Variants of a minibinder against pyridoxamine 5'-phosphate oxidase

The target was pyridoxamine 5'-phosphate oxidase from Microbacteriaceae.

Target sequence: MRHPHQPQRNRREDHRAPRFDGRREQLSASTEDIEEWSPQGPVTELSAEHCWKLLNTTTLGRLGVSIDNQPEIFPVNYTADGASIIFRTAHGTKLRDLLINNTVVLEVDAQIENGAWSVTVKGAAAIIGPDAPPGSDADEFLPRWIPTEEFVYVRITPTEIRGRKFEHELRLIIHPA

Starting binder sequence: MSREEAEREFERMLEELRRAAARLEAAGGKDEDDEDDVLSTAARVFYHLTENGMAEPEFQNRTEAVLRRVFRGQ

Co-folded model of the target and the binder:
Amino acid sequence: MRHPHQPQRNRREDHRAPRFDGRREQLSASTEDIEEWSPQGPVTELSAEHCWKLLNTTTLGRLGVSIDNQPEIFPVNYTADGASIIFRTAHGTKLRDLLINNTVVLEVDAQIENGAWSVTVKGAAAIIGPDAPPGSDADEFLPRWIPTEEFVYVRITPTEIRGRKFEHELRLIIHPA
Amino acid sequence: MSREEAEREFERMLEELRRAAARLEAAGGKDEDDEDDVLSTAARVFYHLTENGMAEPEFQNRTEAVLRRVFRGQ
């Protein structure tokens, strides 16, 4: 695979699945290698159900908060139960900011074989205690990094969940199988 | 707990938070133990609100006001 991807303007209505059809003899000219190269292929909006499934495939996300229109982003380890997000945080400036303004966003993404996905969850954060919620597997999945630190558990109740899958559209010279 | 009892407990906890904030202010705003006391106490107030379904903005706003006052300019 020789002509990996490069950045191009995203065009929704011109989006296609990868247009390579596997035919060796379809190559017509060298000019297609450069002018047709696009780093962005199809962008698919994901259903909420699919977003929740993707959230369960990893445990690292990025929590966005805002204080007086000043955004901050913090890495968090989270778990998802299909309806809400649970994470825990130690005391400190991250907790301070969250307590002052509970309007938050969690973003989670991952690379996959031919692209990436990204999910955002917007919602309200609520303190749900110093212990994991009853029946939750949050203690099982959340890392134990500093066993002597004080921390609290936080639940994000979603007001919006959105996800997108980005696929690379690669124009490669492919040898027939 | 009844709603009336939950509101009385909130008032007690909010006063505790105000006292922790005053200690932090008296220490010049930078004592680590005093800062932790403020944050720990505030977290307990918010947990109480969540546990008792006290969703009215008044409760949250009053609690946030204490935090904004003591952490102003940080």

All structures and effects on binding described here were computed, and none was measured.

(1) The double swap L39M+Y47A, in helix 2 of the binder, was predicted to diminish binding relative to the starting design, which served as the reference. It replaced a branched leucine with a more flexible methionine and cut an aromatic ring back to a methyl group. Neither the starting design nor this variant could be placed reliably on the target, so no contact could account for the loss.

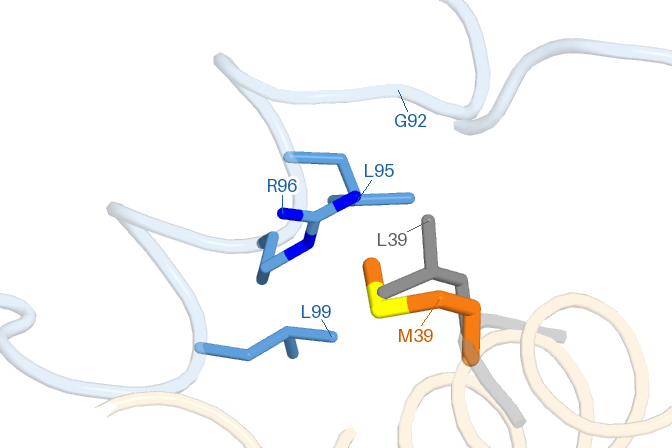
The L39M swap, with the old side chain in gray, the new one in orange and target residues Gly92, Leu95, Arg96 and Leu99 in blue. Here and below, any dashes link polar atoms that lie close in one sampled model; a bond that most other predictions lack is treated as absent in the text.

(2) A43E, also in helix 2, was predicted to diminish binding. The binding mode remained uncertain. Glutamate brought both length and a negative charge to a position that had held only a methyl group, and either property may have been unwelcome.

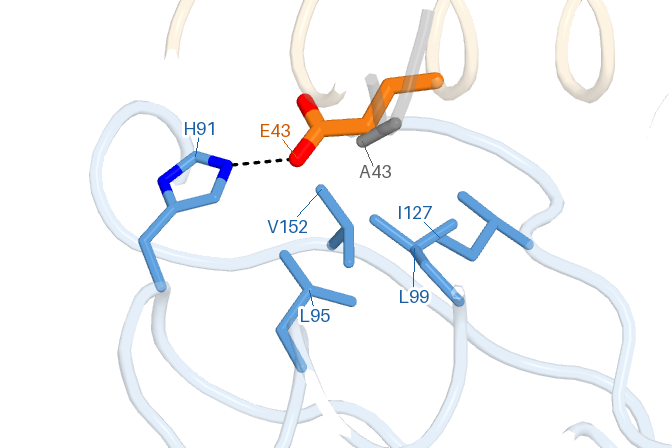
The A43E swap, shown with target residues His91, Leu95, Leu99, Ile127 and Val152.

(3) Y47A on its own left predicted binding about the same, and the reference was retained. The binder had no well-defined position with or without this helix 2 ring. Comparison with variant 1 suggested that the loss there came from L39M, or from the two swaps in combination.

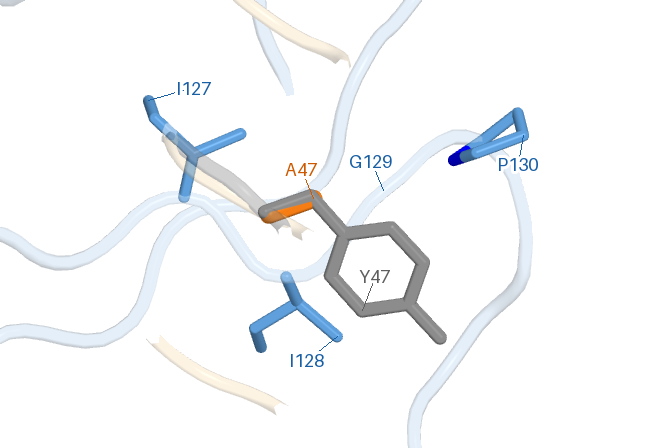
The Y47A swap beside target residues Ile127, Ile128, Gly129 and Pro130.

(4) For F46I+Q60L, the prediction was diminished binding. An aromatic residue in helix 2 became a smaller aliphatic one, and a polar amide in helix 3 became hydrophobic. Docking was unreliable before and after, and this variant alone could not assign the loss to either swap.

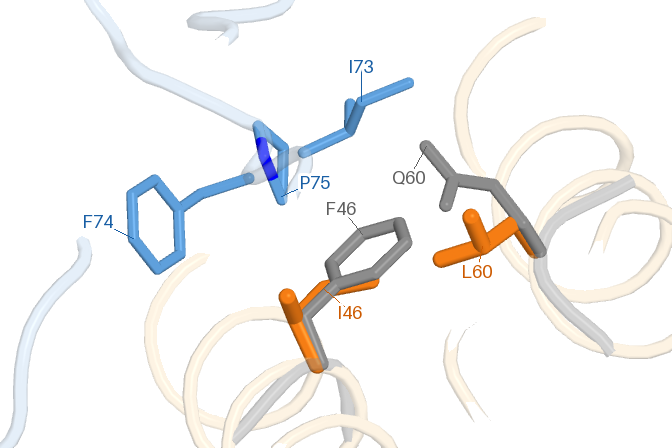
The F46I+Q60L swaps with target residues Ile73, Phe74 and Pro75, the old binder being superposed on the new pose.

(5) R68A, in helix 3, was expected to diminish binding. Alanine removed both the positive charge of the binder's Arg68 and its long aliphatic stem, which can pack against nonpolar groups. Either might have mattered, but the modelled complexes were too uncertain to say which.

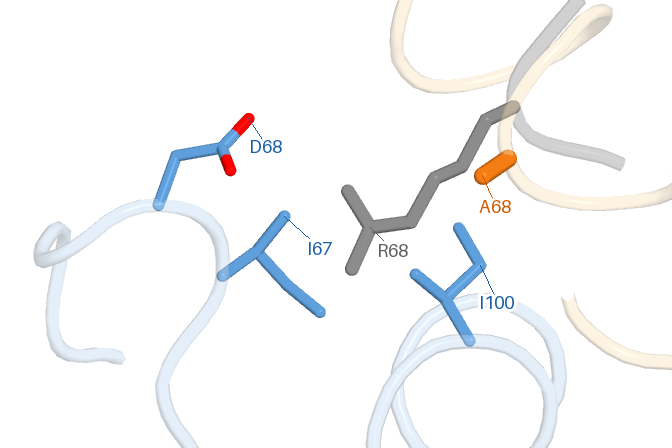
The R68A swap, shown with target residues Ile67, Asp68 and Ile100.

(6) The pair L39P+Q60I, in helices 2 and 3 respectively, was predicted to diminish binding. No dependable contacts were available. Proline lacks the backbone amide hydrogen used in helical hydrogen bonding, so disturbance of helix 2 was a plausible cause, although its effect was not separated from that of Q60I.

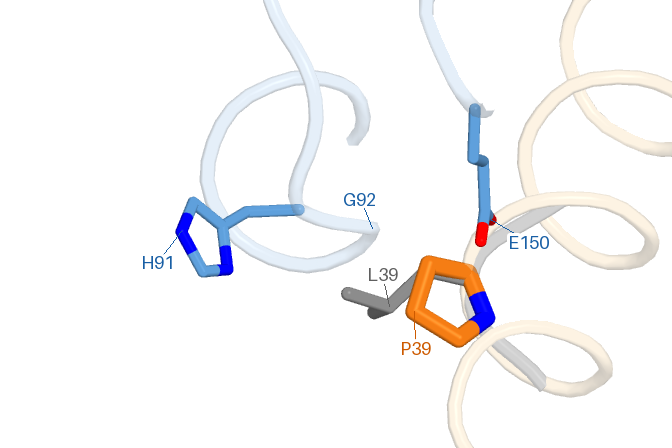
The L39P swap with target residues His91, Gly92 and Glu150, the old binder being overlaid on the new pose.

(7) With A43F, computed binding diminished. The large ring in helix 2 did not settle the binder on the target. Since an uncharged phenylalanine and a charged glutamate both fared worse than alanine, position 43 appeared to have limited room.

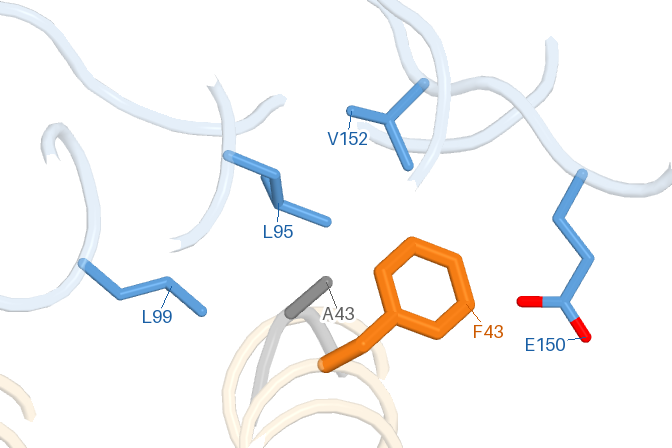
The A43F swap among target residues Leu95, Leu99, Glu150 and Val152.

(8) F46I, made without Q60L, was predicted to diminish binding. The binder's placement was again unresolved, but the result showed that this helix 2 swap was unfavorable by itself. Isoleucine kept the hydrophobic character of Phe46, so the reach or flat surface of the ring may have been what counted.

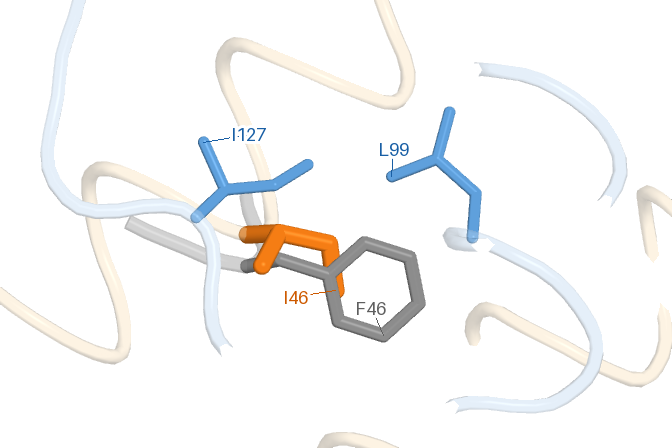
The F46I swap next to target residues Leu99 and Ile127.

(9) Exchanging one isomer for another in helix 3, L67I, was predicted to diminish binding. There was no trustworthy interface to inspect. Moving the branch closer to the backbone changes a side chain's shape and makes it less suited to a helix, and either could have explained a loss at unchanged size.

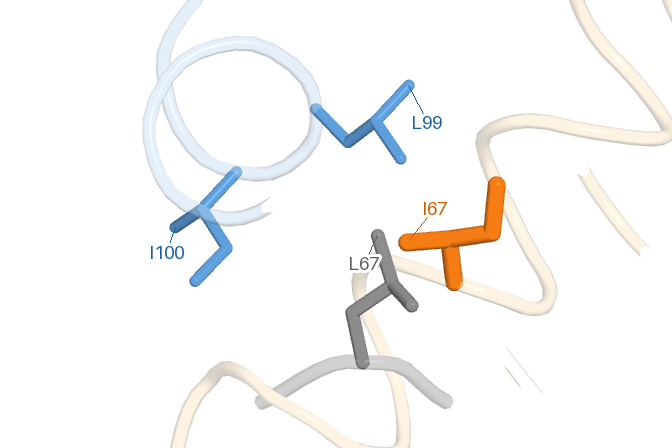
The L67I swap next to target residues Leu99 and Ile100.

(10) Y47Q+L67M diminished predicted binding, leaving the starting design as the reference. A polar amide replaced the ring in helix 2, and an unbranched methionine replaced the leucine in helix 3. Docking stayed ambiguous. The earlier tolerance of Y47A and sensitivity to L67I pointed tentatively to position 67, but neither of the present swaps was tested alone.

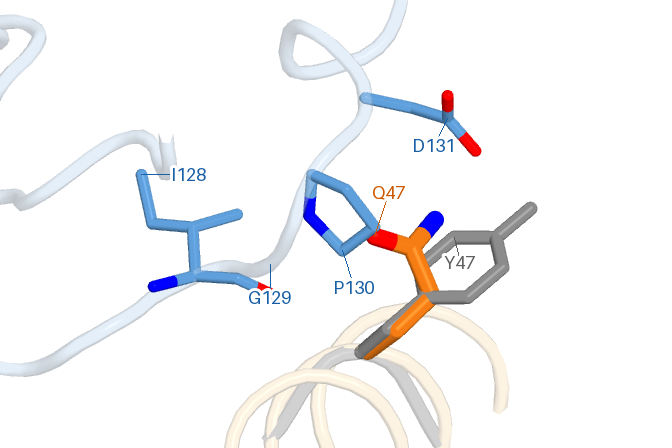
The Y47Q swap with target residues Ile128, Gly129, Pro130 and Asp131, the old binder being superposed on the new pose.

(11) E64R, a charge reversal in helix 3, was predicted to boost binding greatly. Unlike the glutamate design, this binder took up a well-defined position on the target. Its Arg64 formed hydrogen bonds to the backbone of target Leu99 and Ile100 and lay against target Ile100 and Asn102. Leu99 and Ile100 sat at the end of a target helix, where backbone carbonyls are commonly left without partners. Arginine can donate hydrogen bonds to such oxygens whereas a glutamate carboxylate cannot, which probably explained the gain. This variant became the reference.

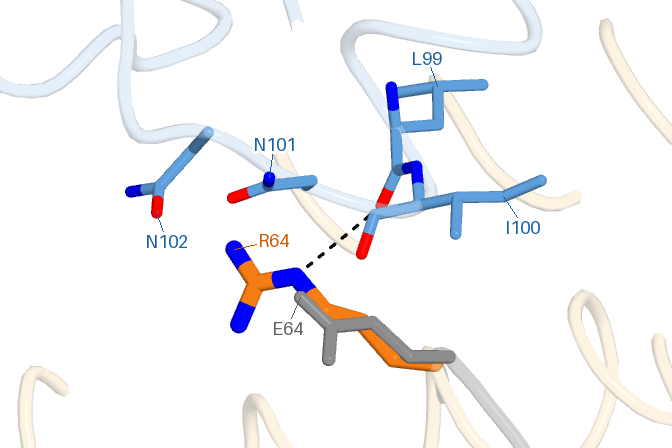
The E64R swap, shown with target residues Leu99, Ile100, Asn101 and Asn102.

(12) R64W, at the same position, was predicted to diminish binding greatly. The arginine's hydrogen bonds to the backbone of target Leu99 and Ile100 were gone, and the binder could no longer be placed with confidence. Tryptophan offered ample packing surface but only one rigidly held donor, suggesting that the site needed the reach and multiple donors of arginine more than bulk. Arg64 was kept.

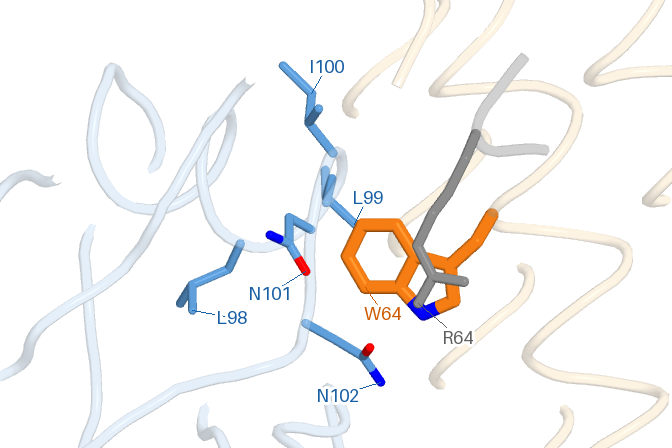
The R64W swap beside the target segment from Leu98 to Asn102.

(13) A43V+Y47A, both in helix 2, was predicted to boost binding. The binder's Ala43 had only grazed target Leu99, Ile127 and Val152, whereas Val43 packed against Leu99 and Val152. Its Tyr47 had rested on target Ile128, Gly129 and Pro130, whereas Ala47 made only light contact with Ile127, Ile128 and Gly129. Elsewhere, binder Glu35 gained a salt bridge with target Arg96, and binder Thr50 came to lie against target Ile127. Valine may have filled a small hydrophobic space while removal of the ring let the helix settle against the target strand. Y47A had been neutral alone, but only in the poorly docked starting design, so neither swap could take sole credit. Both were carried into the new reference.

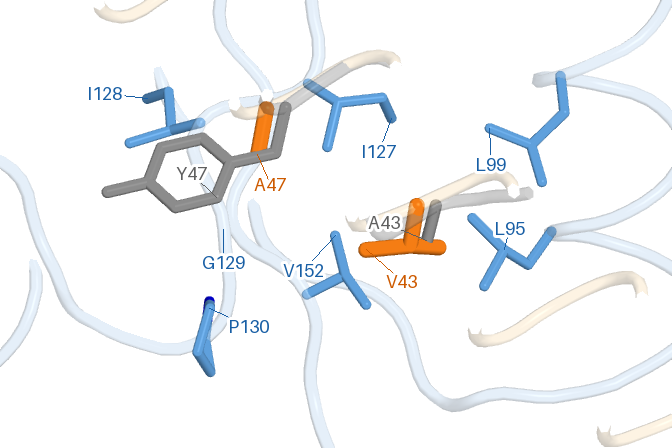
The A43V+Y47A swaps with target residues Leu95, Leu99, Val152 and the stretch from Ile127 to Pro130.

(14) Predicted binding diminished with A47V. Like the alanine before it, the binder's Val47 merely brushed target Ile127, Ile128 and Gly129, while Thr50, one turn along helix 2, lost its packing against target Ile127. The branched side chain seemed to add nothing of its own and to disturb the fit of its neighbor. Ala47 was retained.

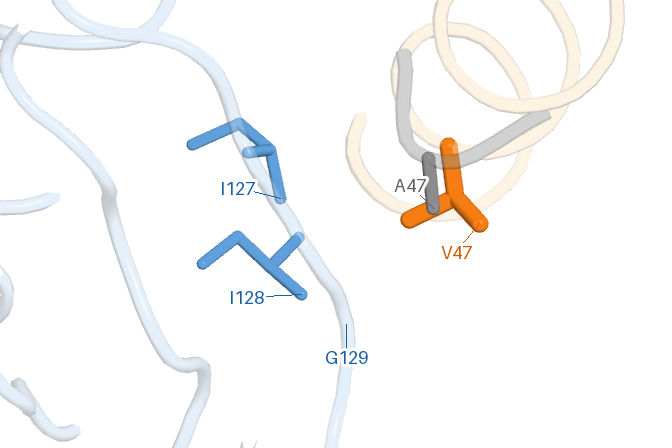
The A47V swap beside target residues Ile127, Ile128 and Gly129.

(15) Q74Y, at the binder's C-terminus, had no appreciable effect on predicted binding. Gln74 had made no persistent contact with the target, whereas Tyr74 hydrogen-bonded to target Arg96 and packed against it. Binder Arg64 also regained a hydrogen bond to the backbone of target Leu99. These added contacts did not explain the unchanged outcome, though the cost of ordering a mobile chain end may have offset them. The swap was not carried forward.

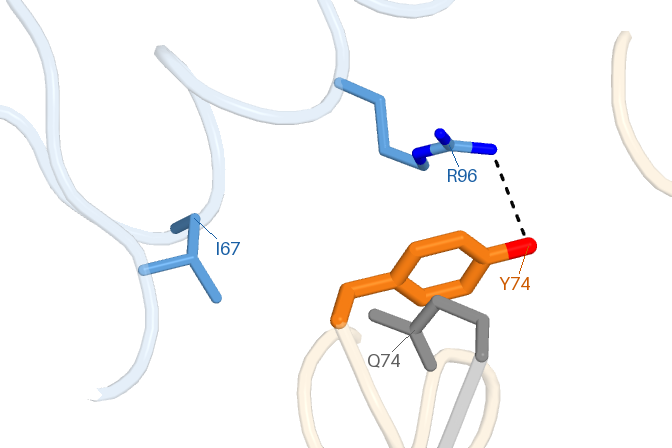
The Q74Y swap with target residues Ile67 and Arg96, the old binder being overlaid on the new pose.

(16) R72L, near the end of helix 3, was predicted to boost binding. The binder's Arg72 had not engaged the target consistently, but Leu72 packed against target Ile67 and Ile100, and binder Gln74 gained a hydrogen bond to target Asp68. The two isoleucines, one from a strand and one from a helix, presented a nonpolar surface that probably suited a compact hydrocarbon side chain better than a long, charged one. This variant became the reference.

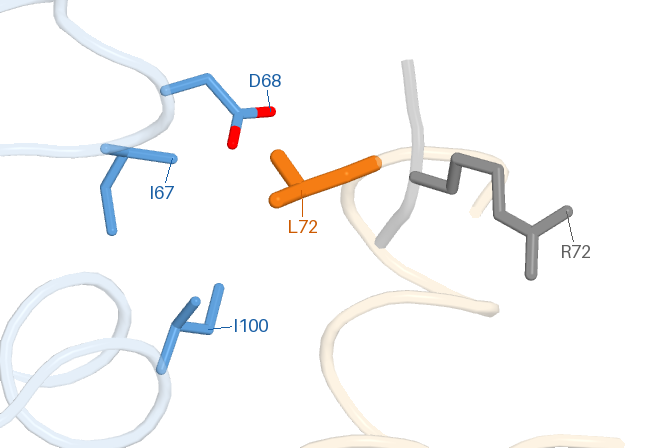
The R72L swap, shown with target residues Ile67, Asp68 and Ile100.

(17) H48F+A65E, in helices 2 and 3 respectively, was predicted neither to boost nor to diminish binding appreciably. Neither binder position made lasting contact with the target before or after, which probably explained why a hydrophobic ring and a new charge were tolerated. Binder Thr50 lost its packing against target Ile127 without evident cost, so loss of that contact may not have been the whole explanation for variant 14. The reference was unchanged.

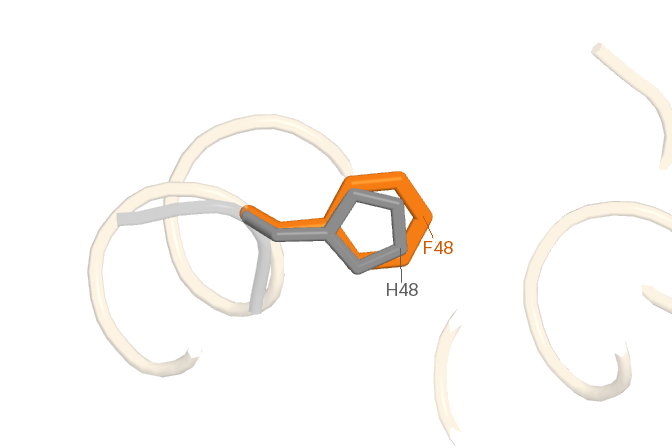
The H48F swap, with no target residue near enough to be drawn.

(18) Q74Y, now in the presence of Leu72, left computed binding essentially unchanged. The hydrogen bond from binder Gln74 to target Asp68 was lost, Tyr74 found no stable partner, and binder Leu67 ceased to pack against target Ile100. The same swap had thus added contacts in one background and removed them in another with little consequence, suggesting that the terminal residue contributed little. Gln74 was kept.

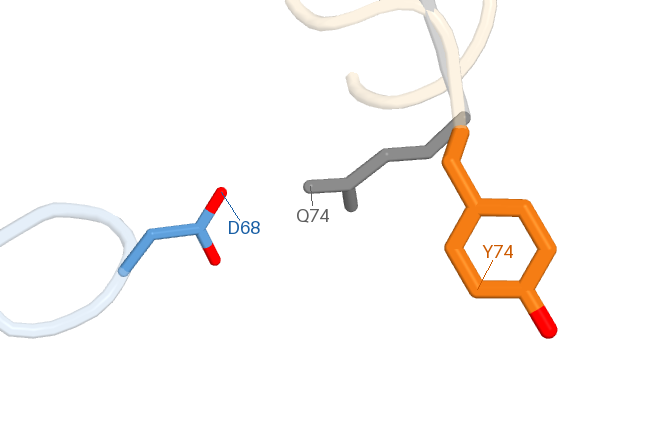
The Q74Y swap, shown with target residue Asp68.

The best design overall was variant 16, which carried A43V+Y47A+E64R+R72L. It had a confidently modelled interface and was predicted to bind far better than the starting design.

Final binder sequence: MSREEAEREFERMLEELRRAAARLEAAGGKDEDDEDDVLSTAVRVFAHLTENGMAEPEFQNRTRAVLRRVFLGQ

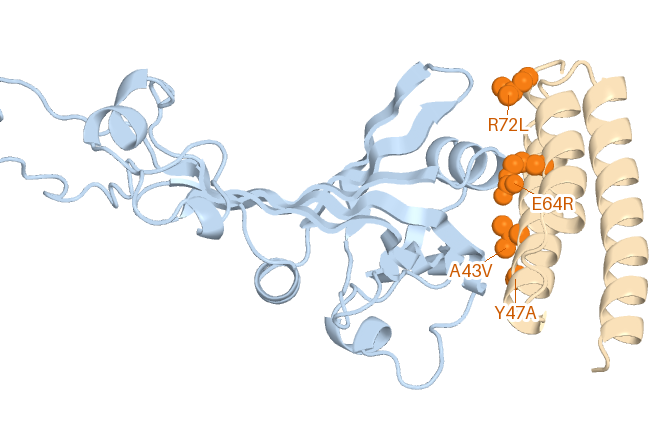
The whole final complex, with the target in pale blue, the binder in pale orange and the side chains that differ from the start as orange spheres.

Taken together, the predictions favored a binder that covered the target's hydrophobic surface around Leu99 and Ile100 with two helices and donated hydrogen bonds to the adjoining backbone. Arginine at binder position 64 mattered most, bonding to the backbone of target Ile100 in the final model, and both glutamate and tryptophan were far poorer there. Along the rest of helix 3, the favored side chains offered nonpolar surface. Leu67 met target Leu99 and Ile100, Arg68 lay against Ile100, Phe71 against Arg96 and Ile100, and Leu72 against Ile67 and Ile100.

On binder helix 2, the predictions favored leucine at 39 against target Arg96, a modest hydrophobic residue such as valine at 43 against target Leu95, Leu99 and Val152, and phenylalanine at 46 against target Leu99 and Ile127. These were accompanied by a small alanine at 47 and by Thr50, which packed against target Ile127 and hydrogen-bonded to its backbone. Binder Thr50 and Phe71 were never varied, so their roles rested on modelled contacts alone. The predictions argued against glutamate or phenylalanine at 43, valine at 47, isoleucine at 46 or 67, alanine at 68 and, less directly, methionine or proline at 39, although all of these except valine at 47 were tested only in a binder with no settled binding mode. Swaps at binder positions 48, 65 and 74, away from the interface or at its edge, offered no predicted benefit.